The binder covered an exposed strand edge and a neighbouring helix on an acyl-CoA thioesterase from Algiphilus. Such an edge offers backbone hydrogen bonds to a partner strand, while the side chains around it offer hydrophobic and charged contacts. All structures and binding outcomes here were computed, and none was measured.

Target sequence, possibly one domain of the enzyme: MRFVASALRSVARPGHPLDAPLVQHSMVWPTDLNVGMHMDNVRYLQLMNRARNELLMRSGIMRAAGARRLGVPVAQCVMRYKRSLMPFERFSLRTQIIGWNERRFFMAQDFVRDGQVVASGQLQYAFVGPEGRVAPATIFSALLGREAVSPPLPAELLD

Starting minibinder, 76 residues: MTLEEAVLANFLELARSFVRDNPSQRVVVRVIFENFSPEEFEAARRAAAAEFGEPDGDGESGSRREGPVTVAWERR

Modelled complex:
Amino acid sequence: MRFVASALRSVARPGHPLDAPLVQHSMVWPTDLNVGMHMDNVRYLQLMNRARNELLMRSGIMRAAGARRLGVPVAQCVMRYKRSLMPFERFSLRTQIIGWNERRFFMAQDFVRDGQVVASGQLQYAFVGPEGRVAPATIFSALLGREAVSPPLPAELLD
Amino acid sequence: MTLEEAVLANFLELARSFVRDNPSQRVVVRVIFENFSPEEFEAARRAAAAEFGEPDGDGESGSRREGPVTVAWERR
């Protein structure tokens, strides 16, 4: 119920800038805990999936890709776990497209508590259609109406 | 179920979901455990092995491949 309602609201929401972070605030509820009294890994993944889909939908990326008969598959995901969230801790999930190269665009997701990242994900997406891959700059330039220049990618993400 | 017991199984299923959306795609998921003790990391590795069979790798890292899907993990 909650996931479906959230997805429907995300589709109806105003556009979101391509280069701006999407920030969502939440709290660890007792129903989010595993038997070890830490936030369940499934909950991290659910929150991340909803945020990524919202950003891709509201930024216009999915529309631009669909118009060109392109899929937007994930090619790589890196998850880093530093510590678990405890019951009733408030946190935010920050989701942002952080850059691209000729083959992939990169999305970072950070779970933040008290200004510290406690878990993070970095995903690489491709644009792929019947004729092969399309460079991210092509799609992003179309969305921006100008030449899309990628910010520098952090070296650890290129590893 | 603890974080260690669930993590690798959930990531293999996550990687499979990415492939279902684009069947021609190969997907790699890397999971990095930062600040985990060797004992905590070994618990996660054993849970993954019990769920999915023995992985390729050693005590500091490992991987599991199923067709177009790969999950790799390491302790840092």
């Amino acid at each position: 119920m909650r996931f479906v309602a959230s997805a429907l609201r995300s589709v109806a929401r105003p556009g979101h800038p391509l280069d701006a972070p999407l920030v969502q605030h939440s709290m660890v509820w007792p129903t989010d805990l595993n038997v070890g009294m830490h936030m369940d890994n499934v909950r991290y993944l659910q929150l991340m999936n909803r945020a990524r889909n919202e950003l891709l939908m509201r930024s216009g990326i999915m529309r631009a890709a669909g118009a060109r008969r392109l899929g937007v598959p994930v090619a790589q995901c890196v998850m880093r776990y530093k510590r678990s969230l405890m019951p009733f801790e408030r946190f935010s999930l920050r989701t942002q497209i952080i850059g691209w190269n000729e083959r992939r665009f990169f999305m970072a997701q950070d779970f933040v508590r008290d200004g510290q990242v406690v878990a993070s994900g970095q995903l690489q997406y491709a644009f792929v259609g019947p004729e092969g891959r399309v460079a991210p700059a092509t799609i992003f330039s179309a969305l921006l109406g100008r030449e899309a220049v990628s910010p520098p990618l952090p070296a650890e993400l290129l590893d | 179920m603890t974080l260690e017991e669930a993590v690798l199984a959930n990531f293999l299923e996550l990687a499979r979901s990415f492939v279902r959306d684009n069947p021609s795609q190969r997907v790699v998921v890397r999971v990095i455990f930062e600040n985990f003790s060797p004992e905590e990391f070994e618990a996660a590795r054993r849970a993954a092995a019990a769920e999915f069979g023995e992985p390729d790798g050693d005590g500091e890292s490992g991987s599991r491949r199923e067709g177009p899907v790969t999950v790799a993990w390491e302790r840092r």

In the starting model, the binder's first strand paired with the target's backbone from A75 to Y81, and its first helix lay against target N41, L45, V74, M79 and Y81. Every substitution below was in the binder, and each mutant was compared with the template, meaning the best design up to that point.

## Mutant 1: L3E/V7W

L3, in the binder's opening loop, lay against target N41, and V7, in the first helix, touched target N41 and Y81. The mutant was predicted to bind better and became the template.

E3 met target H38 and formed a salt bridge with R83, while W7 rested on target Y81. Binder N10 and L14 gained contacts as F11 lost its grip. The charge pair and the larger aromatic surface may both have helped.

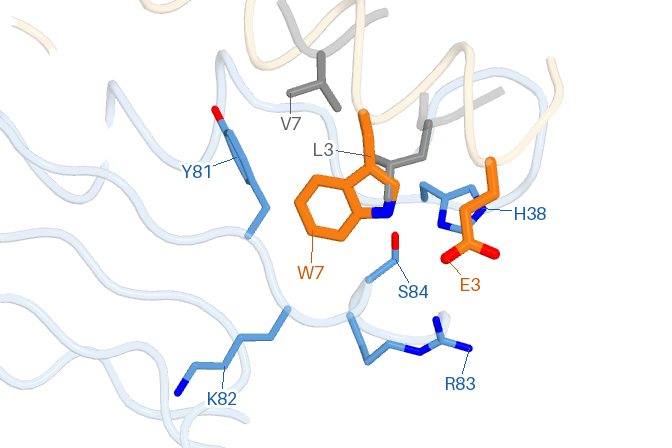
L3E/V7W near target H38, Y81 and R83, with the old binder laid onto the new pose, old side chains gray, new ones orange and target residues blue. Here and below, any dashes link polar atoms that lie close in one sampled model; the text counts only contacts that most of the models share.

## Mutant 2: F11H/V29T/R30F/F33E

Helix residue F11 now only grazed target Y81. On the binder's strand, V29 brushed target C77, R30 lay on V78 and paired with the backbone of C77 and M79, and F33 leaned on Y81. The calculation strongly disfavored the mutant.

It could not be placed reliably on the target. Three hydrophobic side chains had become polar, which may have undermined the interface or the binder's own core.

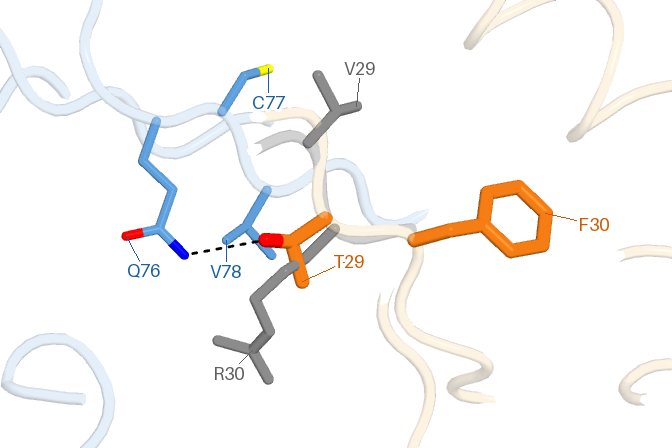
R30F and V29T beside target Q76, C77 and V78.

## Mutant 3: A9R/N10D/F33L/N35E

Neither A9 in the helix nor N35 in the loop after the strand had a steady partner. N10 hydrogen-bonded to target N41 and Y81, and F33 touched Y81. The modelled interface improved, and all four substitutions were carried forward.

D10 hydrogen-bonded to target H38, L33 kept the Y81 contact, and R9 found no lasting partner. E35 lay along target K82 and hydrogen-bonded to S84, while binder F11 settled back onto target L45 and M79. An acid plausibly suited that basic target loop, though its contribution was not isolated.

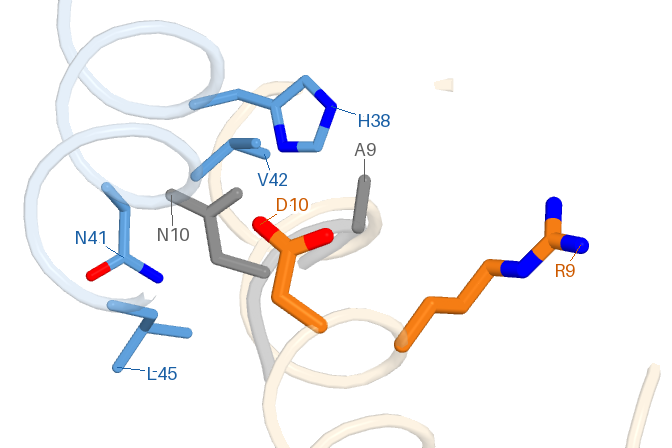
N10D and A9R near target H38, N41, V42 and L45, with the old binder laid onto the new pose.

## Mutant 4: W7I/D10E/E35A

In the new template, W7 spread across target M37, N41, Y81 and M86. D10 held target H38, and E35 held K82 and S84. By the model, this mutant was far less likely to bind.

No dependable pose emerged. Isoleucine covers less surface than tryptophan and alanine has no polar side chain, so both ends of the patch may have loosened together.

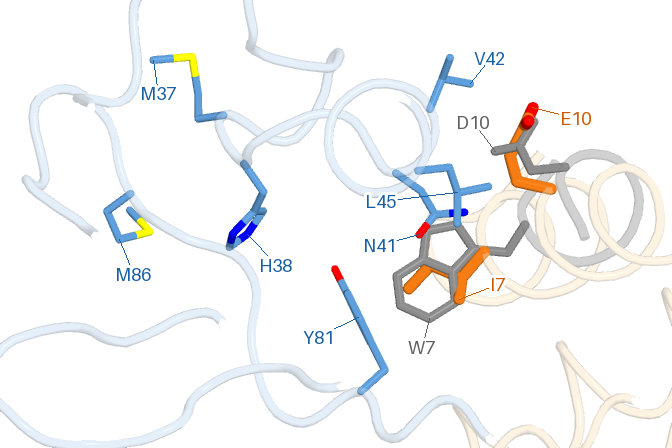
W7I and D10E among target M37, H38, N41, Y81 and M86.

## Mutant 5: F11L/E40D

F11 sat against target L45, M79 and Y81, and E40, in the binder's second helix, formed a salt bridge with target R83. The pair was predicted to weaken binding sharply.

The binder's position became uncertain. Both substitutions preserved chemical character but shortened the side chain, suggesting that reach mattered at one site or both.

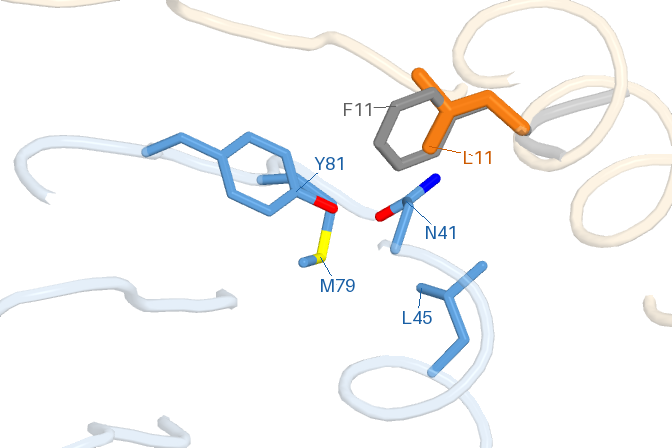
F11L facing target N41, L45, M79 and Y81.

## Mutant 6: E3L/W7V/D10E

E3 had shifted onto target V35 and M37, hydrogen-bonding to the latter's backbone. W7 covered its patch around target Y81, and D10 bonded to H38. The mutant was predicted to bind worse.

L3 only skimmed target R83, V7 kept Y81 alone, and E10 touched V42 instead of bonding to H38. Lost packing and hydrogen bonds probably shared the cost. Because a pose survived, D10E by itself seemed unlikely to explain mutant 4.

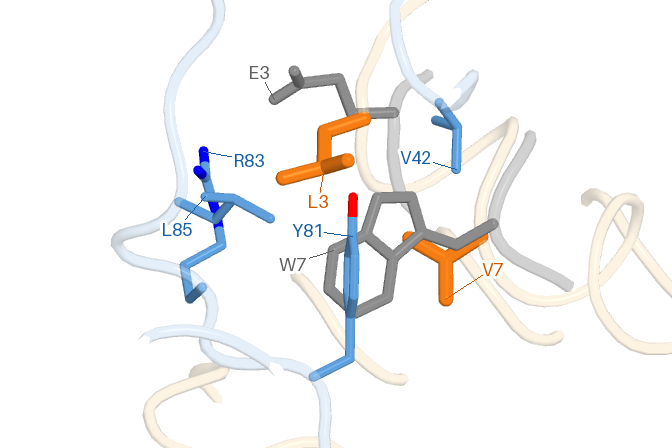
E3L/W7V near target V42, Y81, R83 and L85, with the old binder laid onto the new pose.

## Mutant 7: E3D/F11Y/N22Q/E35D

E3 contacted target V35 and M37, and F11 filled the patch at L45, M79 and Y81. N22, in the loop after the helix, rested on target P73, and E35 engaged K82 and S84. The modelled interface deteriorated greatly.

Y11 touched target N41 and L45 and hydrogen-bonded to Y81, but lost M79. Q22 stayed on P73. D3 and D35 scarcely reached the target, and binder D10 lost its bond to H38. The shorter acids may have given up more than the new hydroxyl supplied.

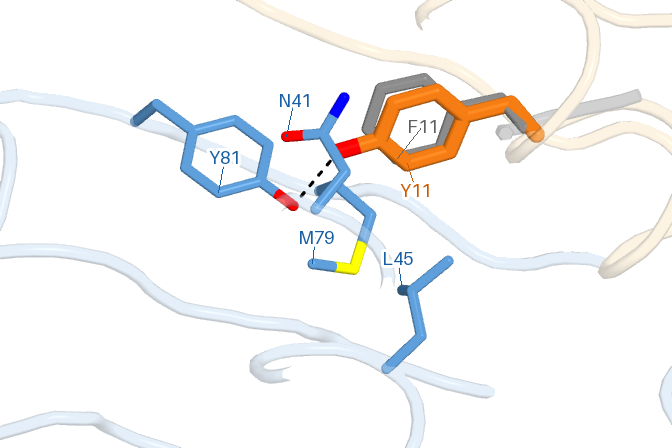
F11Y beside target N41, L45, M79 and Y81.

## Mutant 8: V29I/I32Y

V29 made only glancing contact with target C77. I32 lay across target V78 and R80, its backbone paired with M79 and Y81. The mutant was heavily disfavored by the calculation.

The model gave no trustworthy arrangement. Both side chains had grown, and crowding along the paired strands was one possible cause.

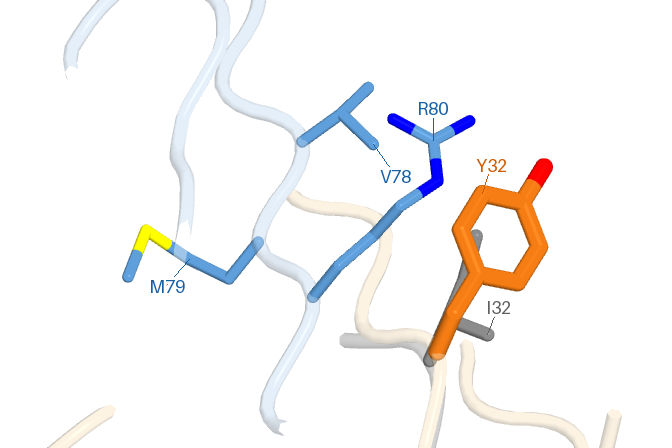
I32Y over target V78, M79 and R80.

## Mutant 9: F11L/Q25E/E34L/E35A

F11 occupied its hydrophobic patch, and loop residue Q25 touched target P73. E34 paired with the backbone of target Y81 and R83 and formed a salt bridge with K82, next to E35's bonds with S84. Predicted binding was much worse.

No clear docking remained. Removing both acids near target K82 was a plausible cause, but F11L had also been part of mutant 5.

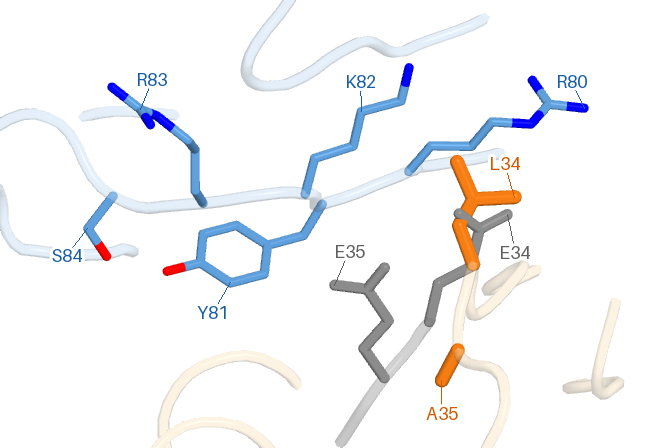
E34L and E35A along target R80 to S84.

## Mutant 10: Q25E/E35Q/E40K

Q25 leaned on target P73, E35 on K82 and S84, and binder E40 paired with target R83. The model judged the mutant much less likely to bind.

Its placement was unresolved. Neutralizing one acid and reversing another's charge would be expected to sit poorly beside target K82 and R83.

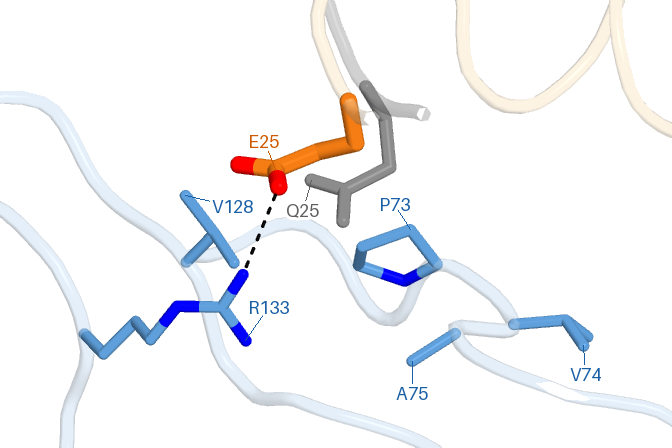
Q25E near target P73, V74, V128 and R133.

## Mutant 11: D10E/F11S/E34D/E35M

D10 bonded to target H38, F11 covered L45, M79 and Y81, and E34 and E35 gripped the target from Y81 to S84. These substitutions were predicted to weaken binding severely.

There was no reliable complex to inspect. Serine probably left the hydrophobic patch uncovered, while the contacts around target K82 may also have suffered.

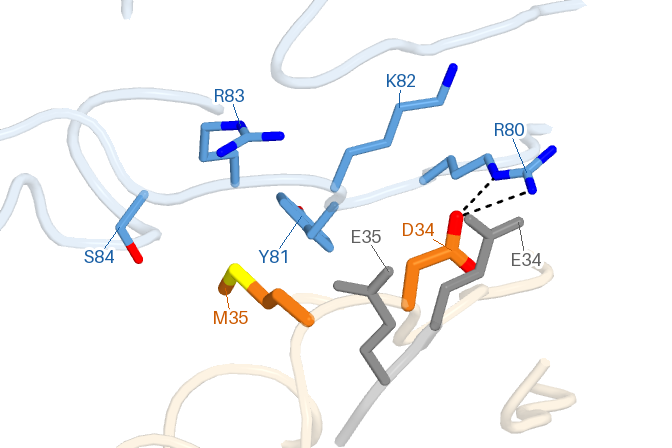
E34D and E35M beside target K82, R83 and S84.

## Mutant 12: F11Y/V29Q

F11 rested on target L45, M79 and Y81, and V29 lightly touched C77. The calculation disfavored this pair by a wide margin.

Unlike mutant 7, which also carried F11Y, it had no credible pose. That cast suspicion on glutamine, which is polar and lacks the branching that suits valine to strands.

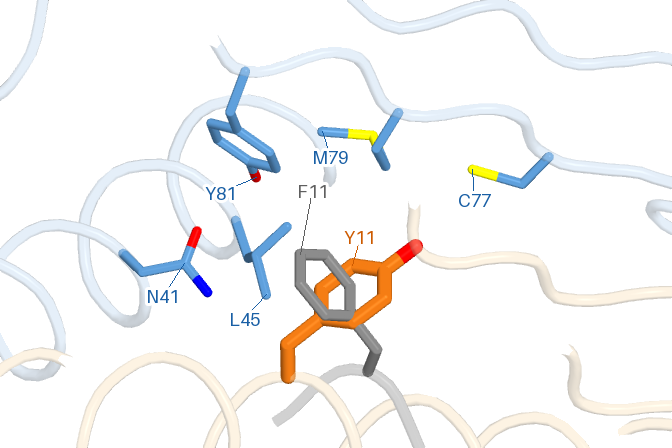
F11Y near target L45, M79 and Y81, with the mutant laid onto the template's pose.

## Mutant 13: A6Y/V28S/L33M/E35V

A6, just before the helix, touched target H38, and V28 paired with the backbone of A75 and C77. L33 met target Y81, and E35 met K82 and S84. The mutant was predicted to bind far worse.

The model could not settle its position. Serine may have destabilized the strand, but a bulky Y6 and the loss of E35 were also candidates.

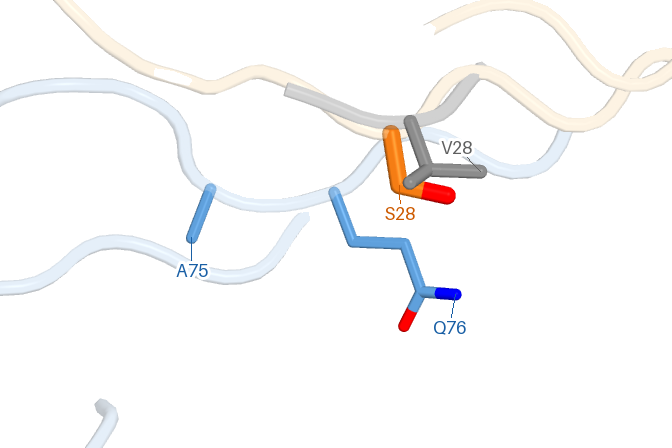
V28S opposite target A75 and Q76.

## Mutant 14: V27I/V29I

At the start of the strand, V27 nestled against target V74 and A75, while V29 brushed C77. By the model, binding became far less likely.

Each residue had gained just one carbon, yet no convincing pose remained. The contacts did not explain so large an effect, though tight packing within the binder might.

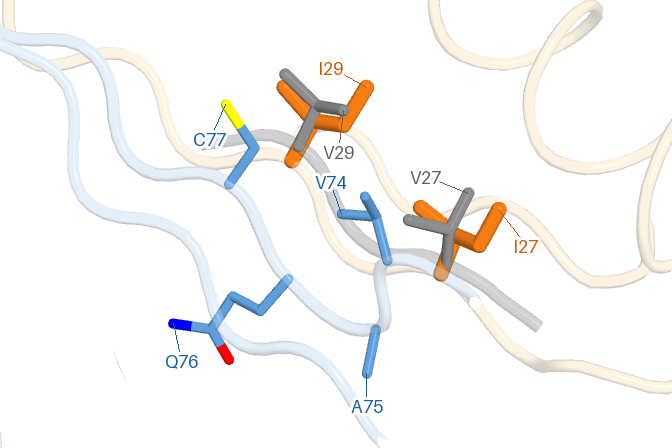
V27I and V29I along target V74 to C77.

## Mutant 15: E3M/N22W/I32E

E3 contacted target V35 and M37, N22 touched P73, and I32 lay over V78 and R80. The combination was predicted to strengthen binding and became the template.

W22 spread over target G71, P73 and V128. E32 kept the packing and backbone pairing and added a salt bridge with target R80. Binder M3 and M1 moved onto target Y81, while D10 released H38. Broader hydrophobic cover and the new charge pair were both plausible contributors.

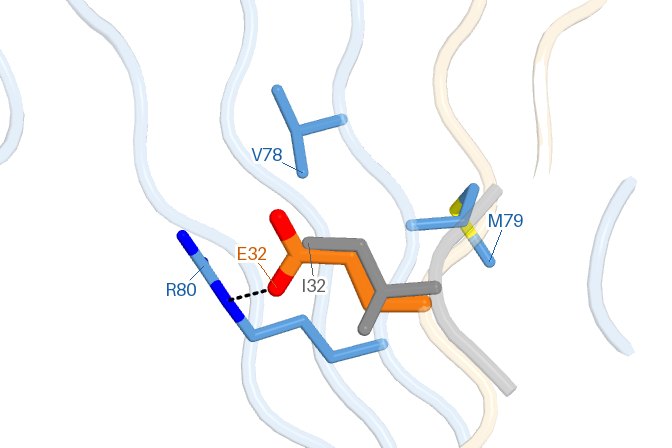
I32E beside target V78, M79 and R80.

## Mutant 16: D10R/F18I/V27I/E35R

D10 now hydrogen-bonded to target N41 and touched V42, close to the like charge of target D40. Helix residue F18 lay on target V74, C77 and L123, V27 grazed V74 to Q76, and E35 no longer had a steady partner. The calculation strongly disfavored the mutant.

No pose could be trusted. Any relief of repulsion at position 10 may have been outweighed by losing the F18 ring or adding positive charge near the target's basic loop.

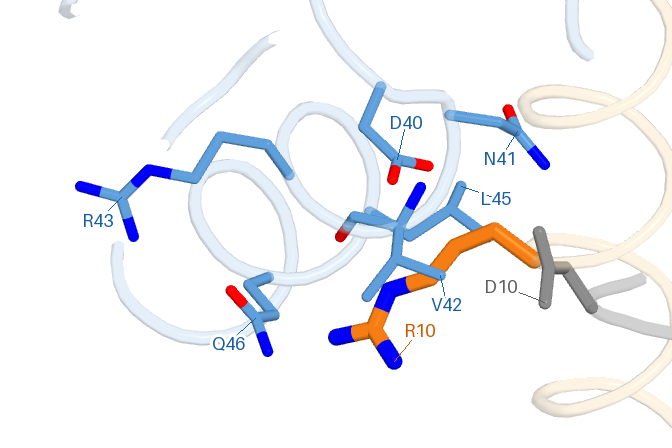
D10R near target D40, N41, V42 and R43, with the mutant laid onto the template's pose.

## Mutant 17: D10L/W22Y/V28N/E35W

D10 sat by target N41 and V42, W22 covered G71, P73 and V128, V28 paired with C77, and E35 was free. The modelled interface deteriorated substantially.

L10 packed against target N41, V42 and L45, and N28 maintained strand pairing. Y22 hydrogen-bonded to the backbone of target V72 but lost V128. W35 took over target Y81, R83 and S84, which binder M1 vacated. With so much contact retained, the cause was unclear.

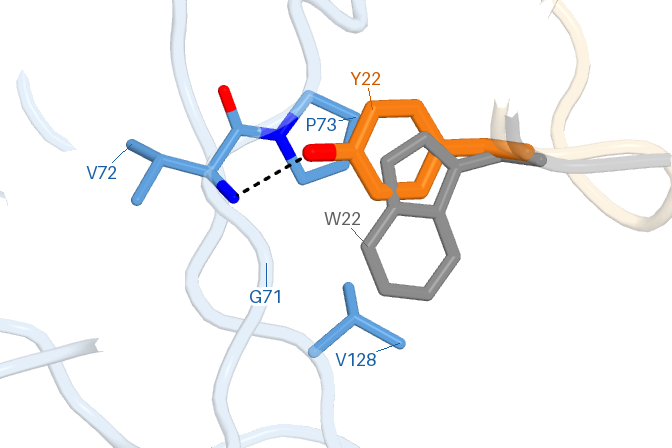
W22Y against target G71, V72, P73 and V128.

## What the target wants

Mutant 15 was the best design overall and was predicted to bind far better than the start, with a confidently modelled interface. It carried L3M/V7W/A9R/N10D/N22W/I32E/F33L/N35E.

Final sequence: MTMEEAWLRDFLELARSFVRDWPSQRVVVRVELEEFSPEEFEAARRAAAAEFGEPDGDGESGSRREGPVTVAWERR

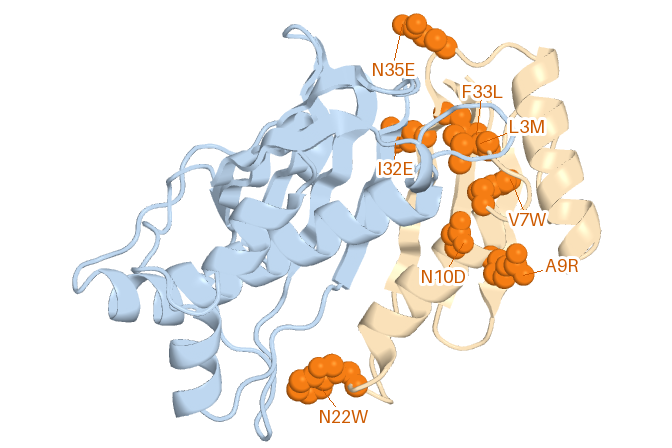
The final complex, with the target pale blue, the binder pale orange and side chains that differ from the start as orange spheres.

The predictions favored a binder strand, from V28 to E34, paired with the target's backbone at C77, M79 and Y81. Beside it, they favored hydrophobic cover: F11 on target L45, M79 and Y81, F18 on V74, C77 and L123, W22 on P73 and V128, and M3 and L33 on Y81. Along the basic stretch, they favored glutamates, with E32 at target R80 and E34 at K82. W7 and E35 arrived in favored mutants but were not among the final model's main contacts.

The predictions argued against shortening or removing the acids near target K82 and R83, and against altering binder V27, V28 or V29. Every mutant that replaced F11 or E35 was also disfavored. Since no substitution was tried alone, these preferences were inferred from combinations.